Client: One arginine on a target loop has binder aspartates and a leucine gathered around it. It belongs to a MarR family winged helix-turn-helix transcriptional regulator from Mycobacteriales, possibly just one domain.

The target sequence is: MADTLLSVALTIRRRHAAALEPLGLTPWHSRALRTIGRSDEPLRLGDLAARLRIAPRSTTEVVDSLQDEGLVRRTPDPADRRATLVELTDAGRDTLDAVAAAQDGISSEIFGRLDHDERVELRRLLDRAIPETQRVPRRRPARS

The starting 83-residue minibinder is: GDDDRRRYRRRLFDLLRDDPDADPWDLFDYAFDLFDDYERRRRRRGDDDDDAYDFLVVAILVAIISALIGDKSYFLNFLRNFA

Predicted complex (target, then binder):
Amino acid sequence: MADTLLSVALTIRRRHAAALEPLGLTPWHSRALRTIGRSDEPLRLGDLAARLRIAPRSTTEVVDSLQDEGLVRRTPDPADRRATLVELTDAGRDTLDAVAAAQDGISSEIFGRLDHDERVELRRLLDRAIPETQRVPRRRPARS
Amino acid sequence: GDDDRRRYRRRLFDLLRDDPDADPWDLFDYAFDLFDDYERRRRRRGDDDDDAYDFLVVAILVAIISALIGDKSYFLNFLRNFA
């Protein structure tokens, strides 16, 4: 069971990466772009690094890449001139909308293989397997 | 072992604490980052850590379910059940 489920998960990971490729994004850069775009205000680089749970050097490299593509911009923080703020450009917002559409496309493709009654049954089985307050049962994977 | 499983669980909780607005695809991406970290450590040591592997596989699957449905609650419930 677990090896089969991991194979499905890896397939979905590949589909996700492939859906982002025409947008010029890796999943990594897409995650950074989404995180910047969800903030109502420009983010400090330190705050972005914390939200992404990555090292400051990696955050700088991701922001450099997104800026080189015109998706984000850096501005000085008027409250602390040693700090840099990051925010989406208009192109970054358009790209983020395209990312969301690509992700919805993966969901539609997978769930489109199920009819209405099958989708209802799947939701029921998931609610039983992962209840709001109950420990999730686990099984040790078979490894070859 | 159990120590590595607890560390990976803690890292997932820390993500949710530090980015409470993280969407399900962020959780999906991060869970795979942790799995890649596990795979790198396994190769260097030449050992399997079945507890950490099992935890990460389930975390990835629940993150996928959450992303496909658009409902983060499955992932949050999974993490709480391992508290």

Consultant: That is target Arg53, on a basic face that includes Arg31, Arg34 and Arg38. Binder helices 2 and 3 also cover a hydrophobic stretch from target Leu5 to Ile12. Every structure and outcome here comes from computational prediction, with no binding measured. Each mutant is compared with the reference, the best design so far.

Client: What does p.Glu39Asp + p.Phe55Tyr + p.Phe78Leu do to the binder?

Consultant: Predicted affinity falls. Positions 39 and 55 have no steady target contact before or after. In helix 4, Phe78 grazes target Ile130 and leucine does not, while binder Val62 also loses Ile130. Packing there may loosen, but no replacement is isolated.

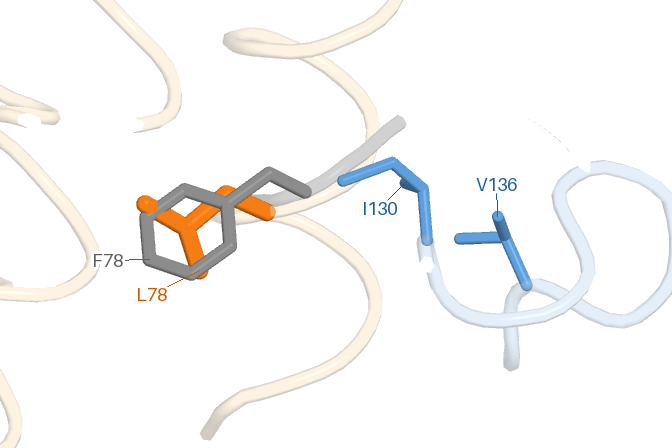
The site of p.Phe78Leu with target Ile130 and Val136; in close-ups, the old side chain is gray, the new one orange and target residues blue. These views use one predicted model apiece and draw its polar contacts as dashes; a bond that most other predictions lack is treated as absent in the text.

Client: And p.Tyr30Phe + p.Phe82Tyr?

Consultant: Predicted binding is about the same, so the reference stays. In helix 2, Phe30 still lies against target Arg31 but lets go of Arg53. Position 82 makes no steady contact either way. The Tyr30 hydroxyl seems dispensable.

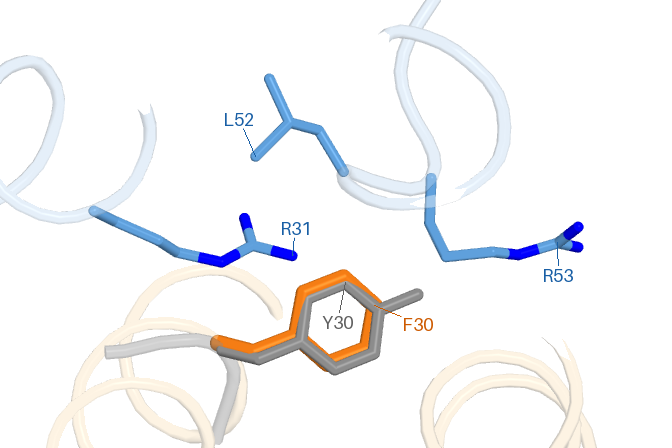
Replacement p.Tyr30Phe beside target Arg31, Leu52 and Arg53.

Client: How about p.Leu15Glu + p.Phe32Val?

Consultant: This mutant is expected to reduce affinity. In helix 1, Glu15 trades packing on target Arg53 for a salt bridge with Arg31. Phe32 covers target Ala9, Leu10 and Arg13, whereas the shorter valine reaches only Arg13. The new charge pair may not repay the lost hydrophobic cover.

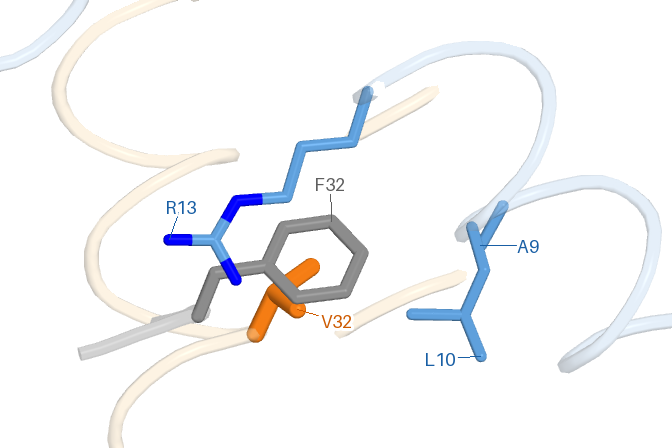
Replacement p.Phe32Val with target Ala9, Leu10 and Arg13.

Client: What about p.Phe28Trp + p.Tyr30Phe?

Consultant: Predicted binding is weaker. Trp28 meets the same target residues as phenylalanine, Ile12, Arg13 and His16, while Phe30 keeps Arg53 and loses Arg31. Since Phe30 is tolerated in the earlier pairing, suspicion falls on tryptophan's bulk, though the contacts don't show why.

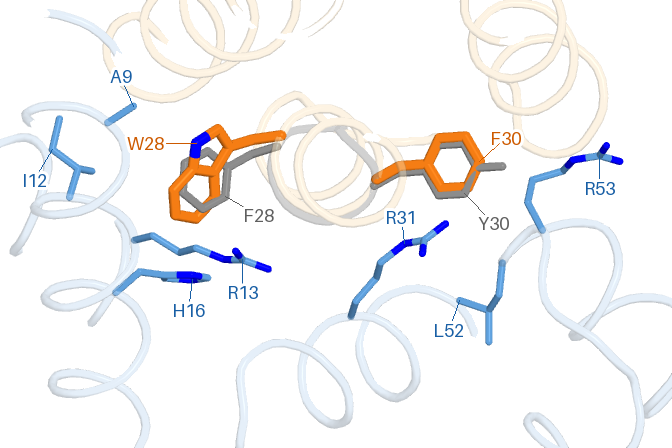
Replacements p.Phe28Trp + p.Tyr30Phe among target Ala9, Ile12, Arg13, His16, Arg31, Leu52 and Arg53.

Client: And p.Asp19Arg + p.Leu68Tyr?

Consultant: Predicted affinity is lower. Loop residue Asp19 pairs with target Arg38, whereas arginine puts a positive charge near both Arg38 and Arg51. In helix 3, Leu68 touches target Ser107, Ile110 and Phe111, with a backbone hydrogen bond to Ser107; tyrosine retains only Phe111. Repulsion and poorer fit could both contribute.

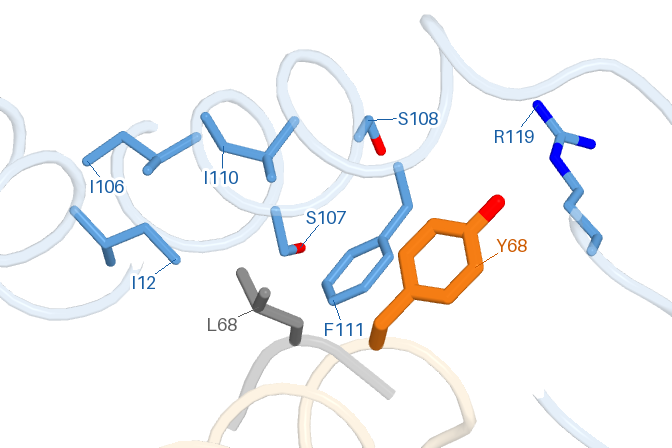
Replacement p.Leu68Tyr with target Ile12, Ile106, Ser107, Ser108, Ile110, Phe111 and Arg119.

Client: What happens with p.Trp25Thr + p.Ile69Tyr + p.Tyr74His?

Consultant: Predicted binding weakens. Trp25 in helix 2 spans target His16, Gln103 and Ile106, but threonine meets only Arg34. Position 69 moves from target Phe111 to Arg123. Tyr74 in helix 4 hydrogen bonds to target Arg123 and Asp127 and rests on Leu126 and Ile130, while histidine only brushes that area. With three sites disturbed, blame cannot be divided.

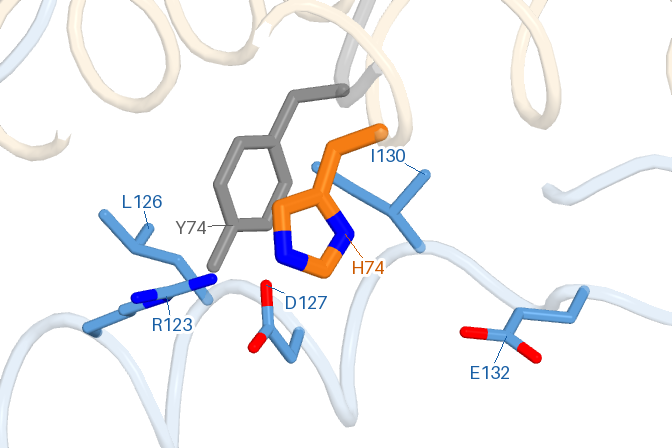
Replacement p.Tyr74His near target Arg123, Leu126, Asp127, Ile130 and Glu132.

Client: And p.Glu39Ser + p.Tyr74Arg?

Consultant: Predicted affinity falls sharply. The binder cannot be placed with confidence, so there are no new contacts to read. Glu39 has no steady target partner, making position 74 the likelier cause: a positive charge may sit badly beside target Arg123 and the hydrophobic Leu126 and Ile130.

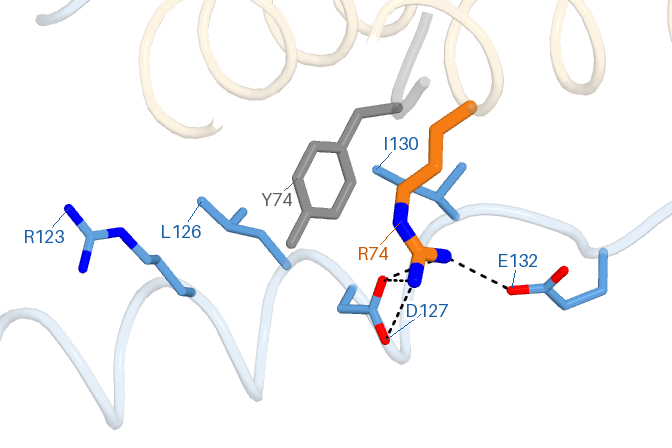
The site of p.Tyr74Arg with target Arg123, Leu126, Asp127, Ile130 and Glu132.

Client: How does p.Leu15Phe + p.Tyr53Phe fare?

Consultant: Predicted affinity is essentially unchanged. Position 15 shifts from target Arg53 to Arg31, and binder Phe53 has a lighter hold on target Leu6 than tyrosine does. Binder Asp29 gains a hydrogen bond to target His16. These shifts may offset each other.

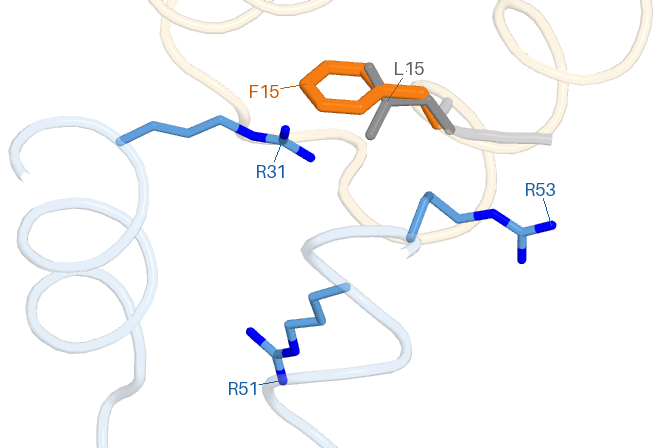
Replacement p.Leu15Phe beside target Arg31, Arg51 and Arg53.

Client: And p.Ala22Gly + p.Phe32Tyr?

Consultant: The pair is expected to reduce affinity. Loop position 22 skims target Arg38 either way, and Tyr32 keeps target Ala9, Leu10 and Arg13. Binder Asp36, however, loses its salt bridge to Arg13. That loss, or a loop loosened by glycine, could be responsible.

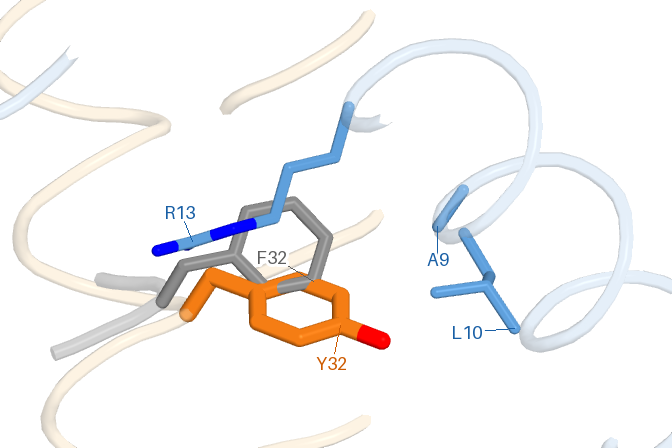
Replacement p.Phe32Tyr against target Ala9, Leu10 and Arg13.

Client: What about p.Phe32Tyr + p.Asp36Glu?

Consultant: Predicted binding holds level. Tyr32 keeps the same partners, the longer Glu36 bridges to target Arg13, and binder Asp29 engages that arginine too. Tyrosine can therefore be accommodated at 32, perhaps when Arg13 stays paired. The starting design remains the reference.

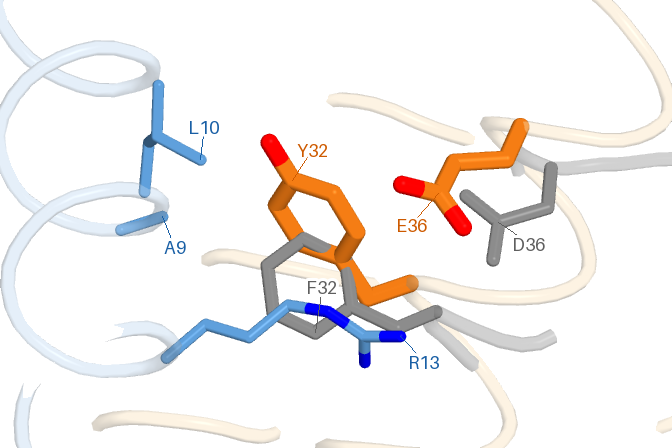
Replacements p.Phe32Tyr + p.Asp36Glu with target Ala9, Leu10 and Arg13.

Client: And p.Asp33Tyr + p.Tyr74Met?

Consultant: Predicted affinity barely moves. Met74 gives up both hydrogen bonds and touches only target Ile130. Position 33, previously without a steady partner, now lays a ring against target Trp28 and Ile54. Either that compensates, or a hydrophobic side chain is enough at 74.

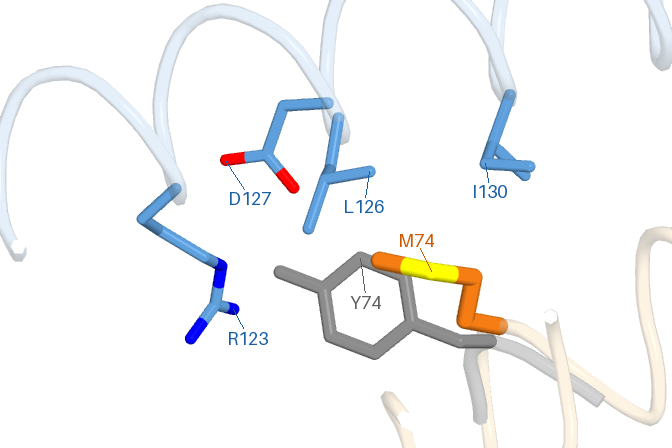
Replacement p.Tyr74Met near target Arg123, Leu126, Asp127 and Ile130.

Client: What does p.Leu15Tyr + p.Phe82Asn give?

Consultant: Predicted affinity rises, and this becomes the reference. Tyr15 rests on target Arg53 as leucine does, and an aromatic ring can suit arginine's flat charged group. Position 82 still has no steady contact. Binder Asp29 gains a salt bridge with target Arg31, though Asp21 loses its backbone bond to target Arg38. Neither replacement can be credited alone.

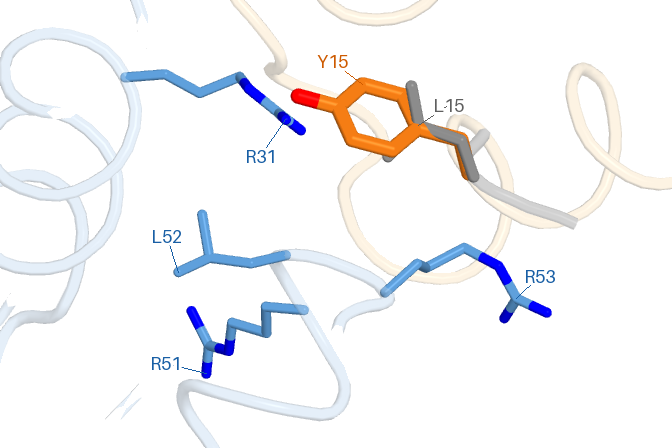
Replacement p.Leu15Tyr with target Arg31, Arg51, Leu52 and Arg53.

Client: And p.Asp54Leu + p.Leu61Ala?

Consultant: Predicted binding is stronger, so both are carried forward. Leu54 just reaches target Ala2, where aspartate has no steady contact, and Ala61 still meets target Leu5. Binder Val57 gains target Ala2, and Leu68 regains packing on target Ser107. Less bulk and charge may let helix 3 settle closer.

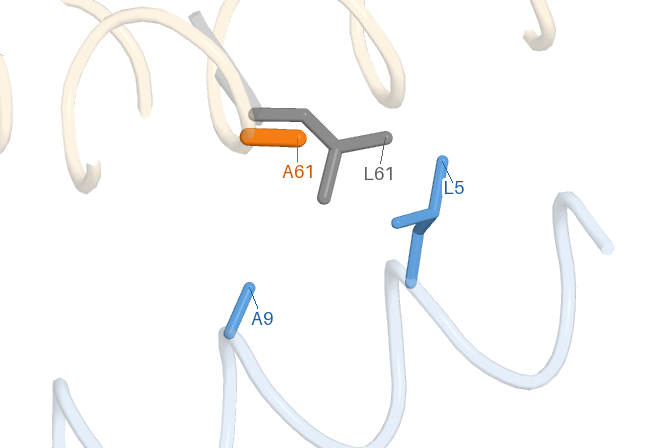
Replacement p.Leu61Ala beside target Leu5 and Ala9.

Client: How about p.Tyr53Phe + p.Ile64His?

Consultant: Predicted affinity is much lower. Binder Phe53 stays on target Leu6. Ile64 touches target Ala9 and Ile12, histidine keeps only Ile12, and binder Asp23 loses target Arg34. Given the earlier tolerance of Phe53, the likelier problem is a polar ring in a tight hydrophobic spot.

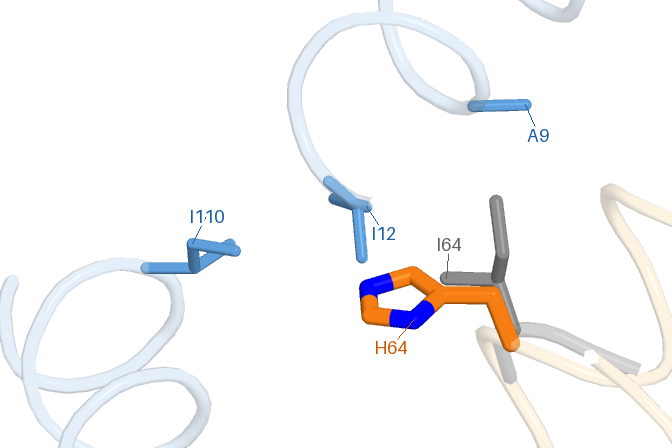
Replacement p.Ile64His among target Ala9, Ile12 and Ile110.

Client: And p.Asp21Glu + p.Ile65Val?

Consultant: No real change in affinity is predicted, and the reference stands. Either acid at loop position 21 only grazes target Arg38, and valine preserves the helix 3 contact with target Leu126. Both replacements conserve the chemistry and the partners.

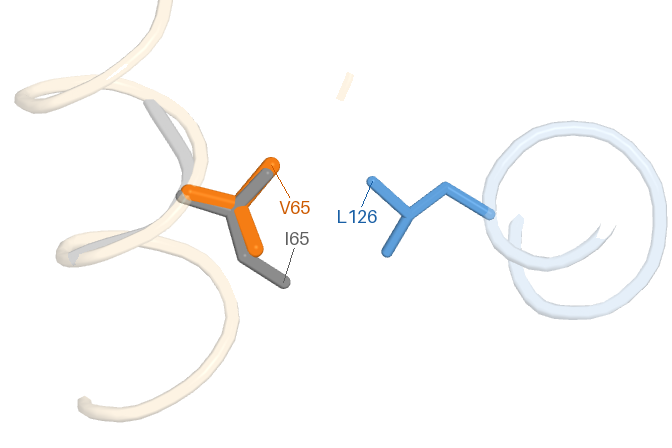
Replacement p.Ile65Val against target Leu126.

Client: What about p.Trp25Tyr + p.Leu68Phe?

Consultant: Predicted affinity falls. Tyr25 keeps target His16 and Gln103 and hydrogen bonds to Ser107, but loses tryptophan's contacts with Ile12 and Ile106. Phe68 keeps target Phe111 and reaches Arg119, leaving Ser107 and Ile110. Like tyrosine there, it appears to fit the recess less well than leucine, though position 25 may share the cost.

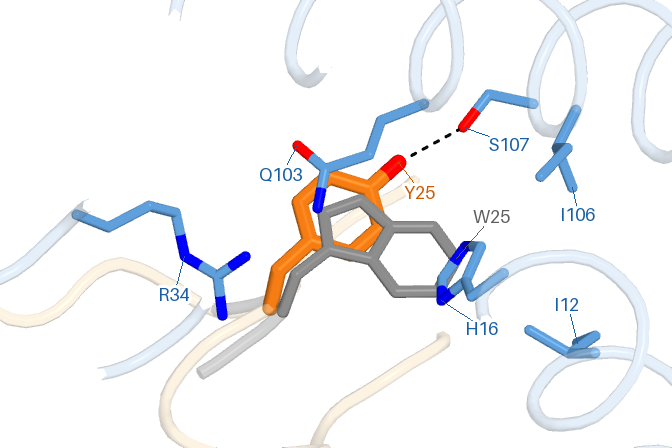
Replacement p.Trp25Tyr with target Ile12, His16, Arg34, Gln103, Ile106 and Ser107.

Client: And p.Phe35Tyr + p.Ile64Ala + p.Asn81Ala?

Consultant: Together they are expected to enhance affinity, giving a new reference. Tyr35 stays on target Leu6, and Ala81 forfeits hydrogen bonds to target Pro131 and Thr133. Ala64 keeps Ile12 but not Ala9, while binder Val57, Ile60 and Leu68 gain target Leu5, Ala9 and Ile12, respectively. A smaller residue may let its neighbors close in, although its effect is not isolated.

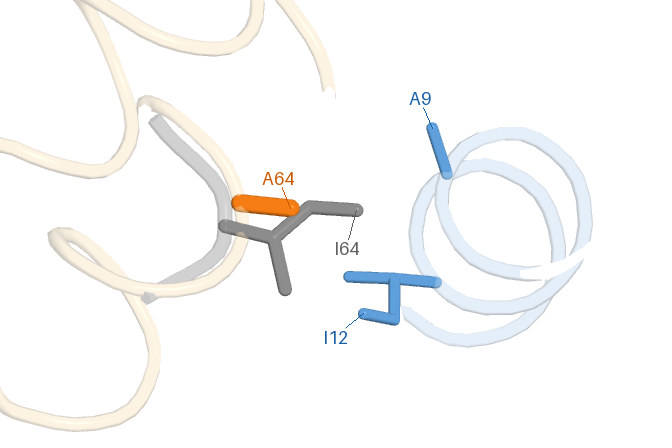
Replacement p.Ile64Ala beside target Ala9 and Ile12.

Client: What happens with p.Asp26Trp + p.Tyr74Trp?

Consultant: Predicted binding is far weaker. Trp26 in helix 2 lies against target Arg31, Arg34 and Arg38, but sacrifices aspartate's salt bridges to the latter two. Trp74 keeps much of tyrosine's packing and the bond to target Asp127, losing the one to Arg123. Lost charge pairing is a plausible cause, and bulk at 74 may add to it.

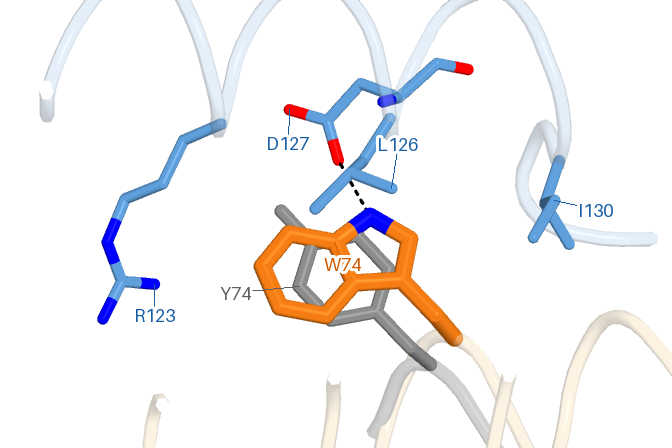
Replacement p.Tyr74Trp with target Arg123, Leu126, Asp127 and Ile130.

Client: Which design is best overall?

Consultant: The one carrying p.Leu15Tyr + p.Phe35Tyr + p.Asp54Leu + p.Leu61Ala + p.Ile64Ala + p.Asn81Ala + p.Phe82Asn. Its predicted affinity is far higher than the starting design's, and its interface is modelled with confidence.

Its sequence is: GDDDRRRYRRRLFDYLRDDPDADPWDLFDYAFDLYDDYERRRRRRGDDDDDAYLFLVVAIAVAAISALIGDKSYFLNFLRANA

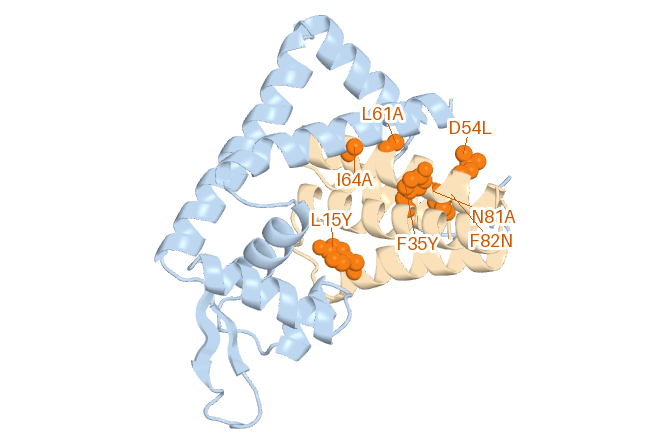
The final complex, with the target pale blue, the binder pale orange and side chains that differ from the start as orange spheres.

Client: So what does this target want from a binder?

Consultant: The predictions favor acids facing its arginines: binder Asp14 and Asp18 at target Arg53, Asp19, Asp23 and Asp26 at Arg34 and Arg38, Asp29 and Asp33 at Arg31, and an acid at 36 for Arg13. Binder Tyr15 adds a ring against target Arg53.

On the hydrophobic surface, they favor binder Trp25, Phe28 and an aromatic at 32, beside a helix 3 with alanines at 61 and 64 and leucine at 68. Binder Tyr74 supplies both packing and hydrogen bonds around target Arg123 to Ile130, though methionine is tolerated alongside Tyr33.

Since every mutant combines replacements, these preferences are inferences. The predictions argue against positive charge at binder positions 19 or 74, losing the acid at 26, shrinking 25 or 32, tryptophan at 28 or 74, histidine at 64 or 74, and aromatic rings at 68.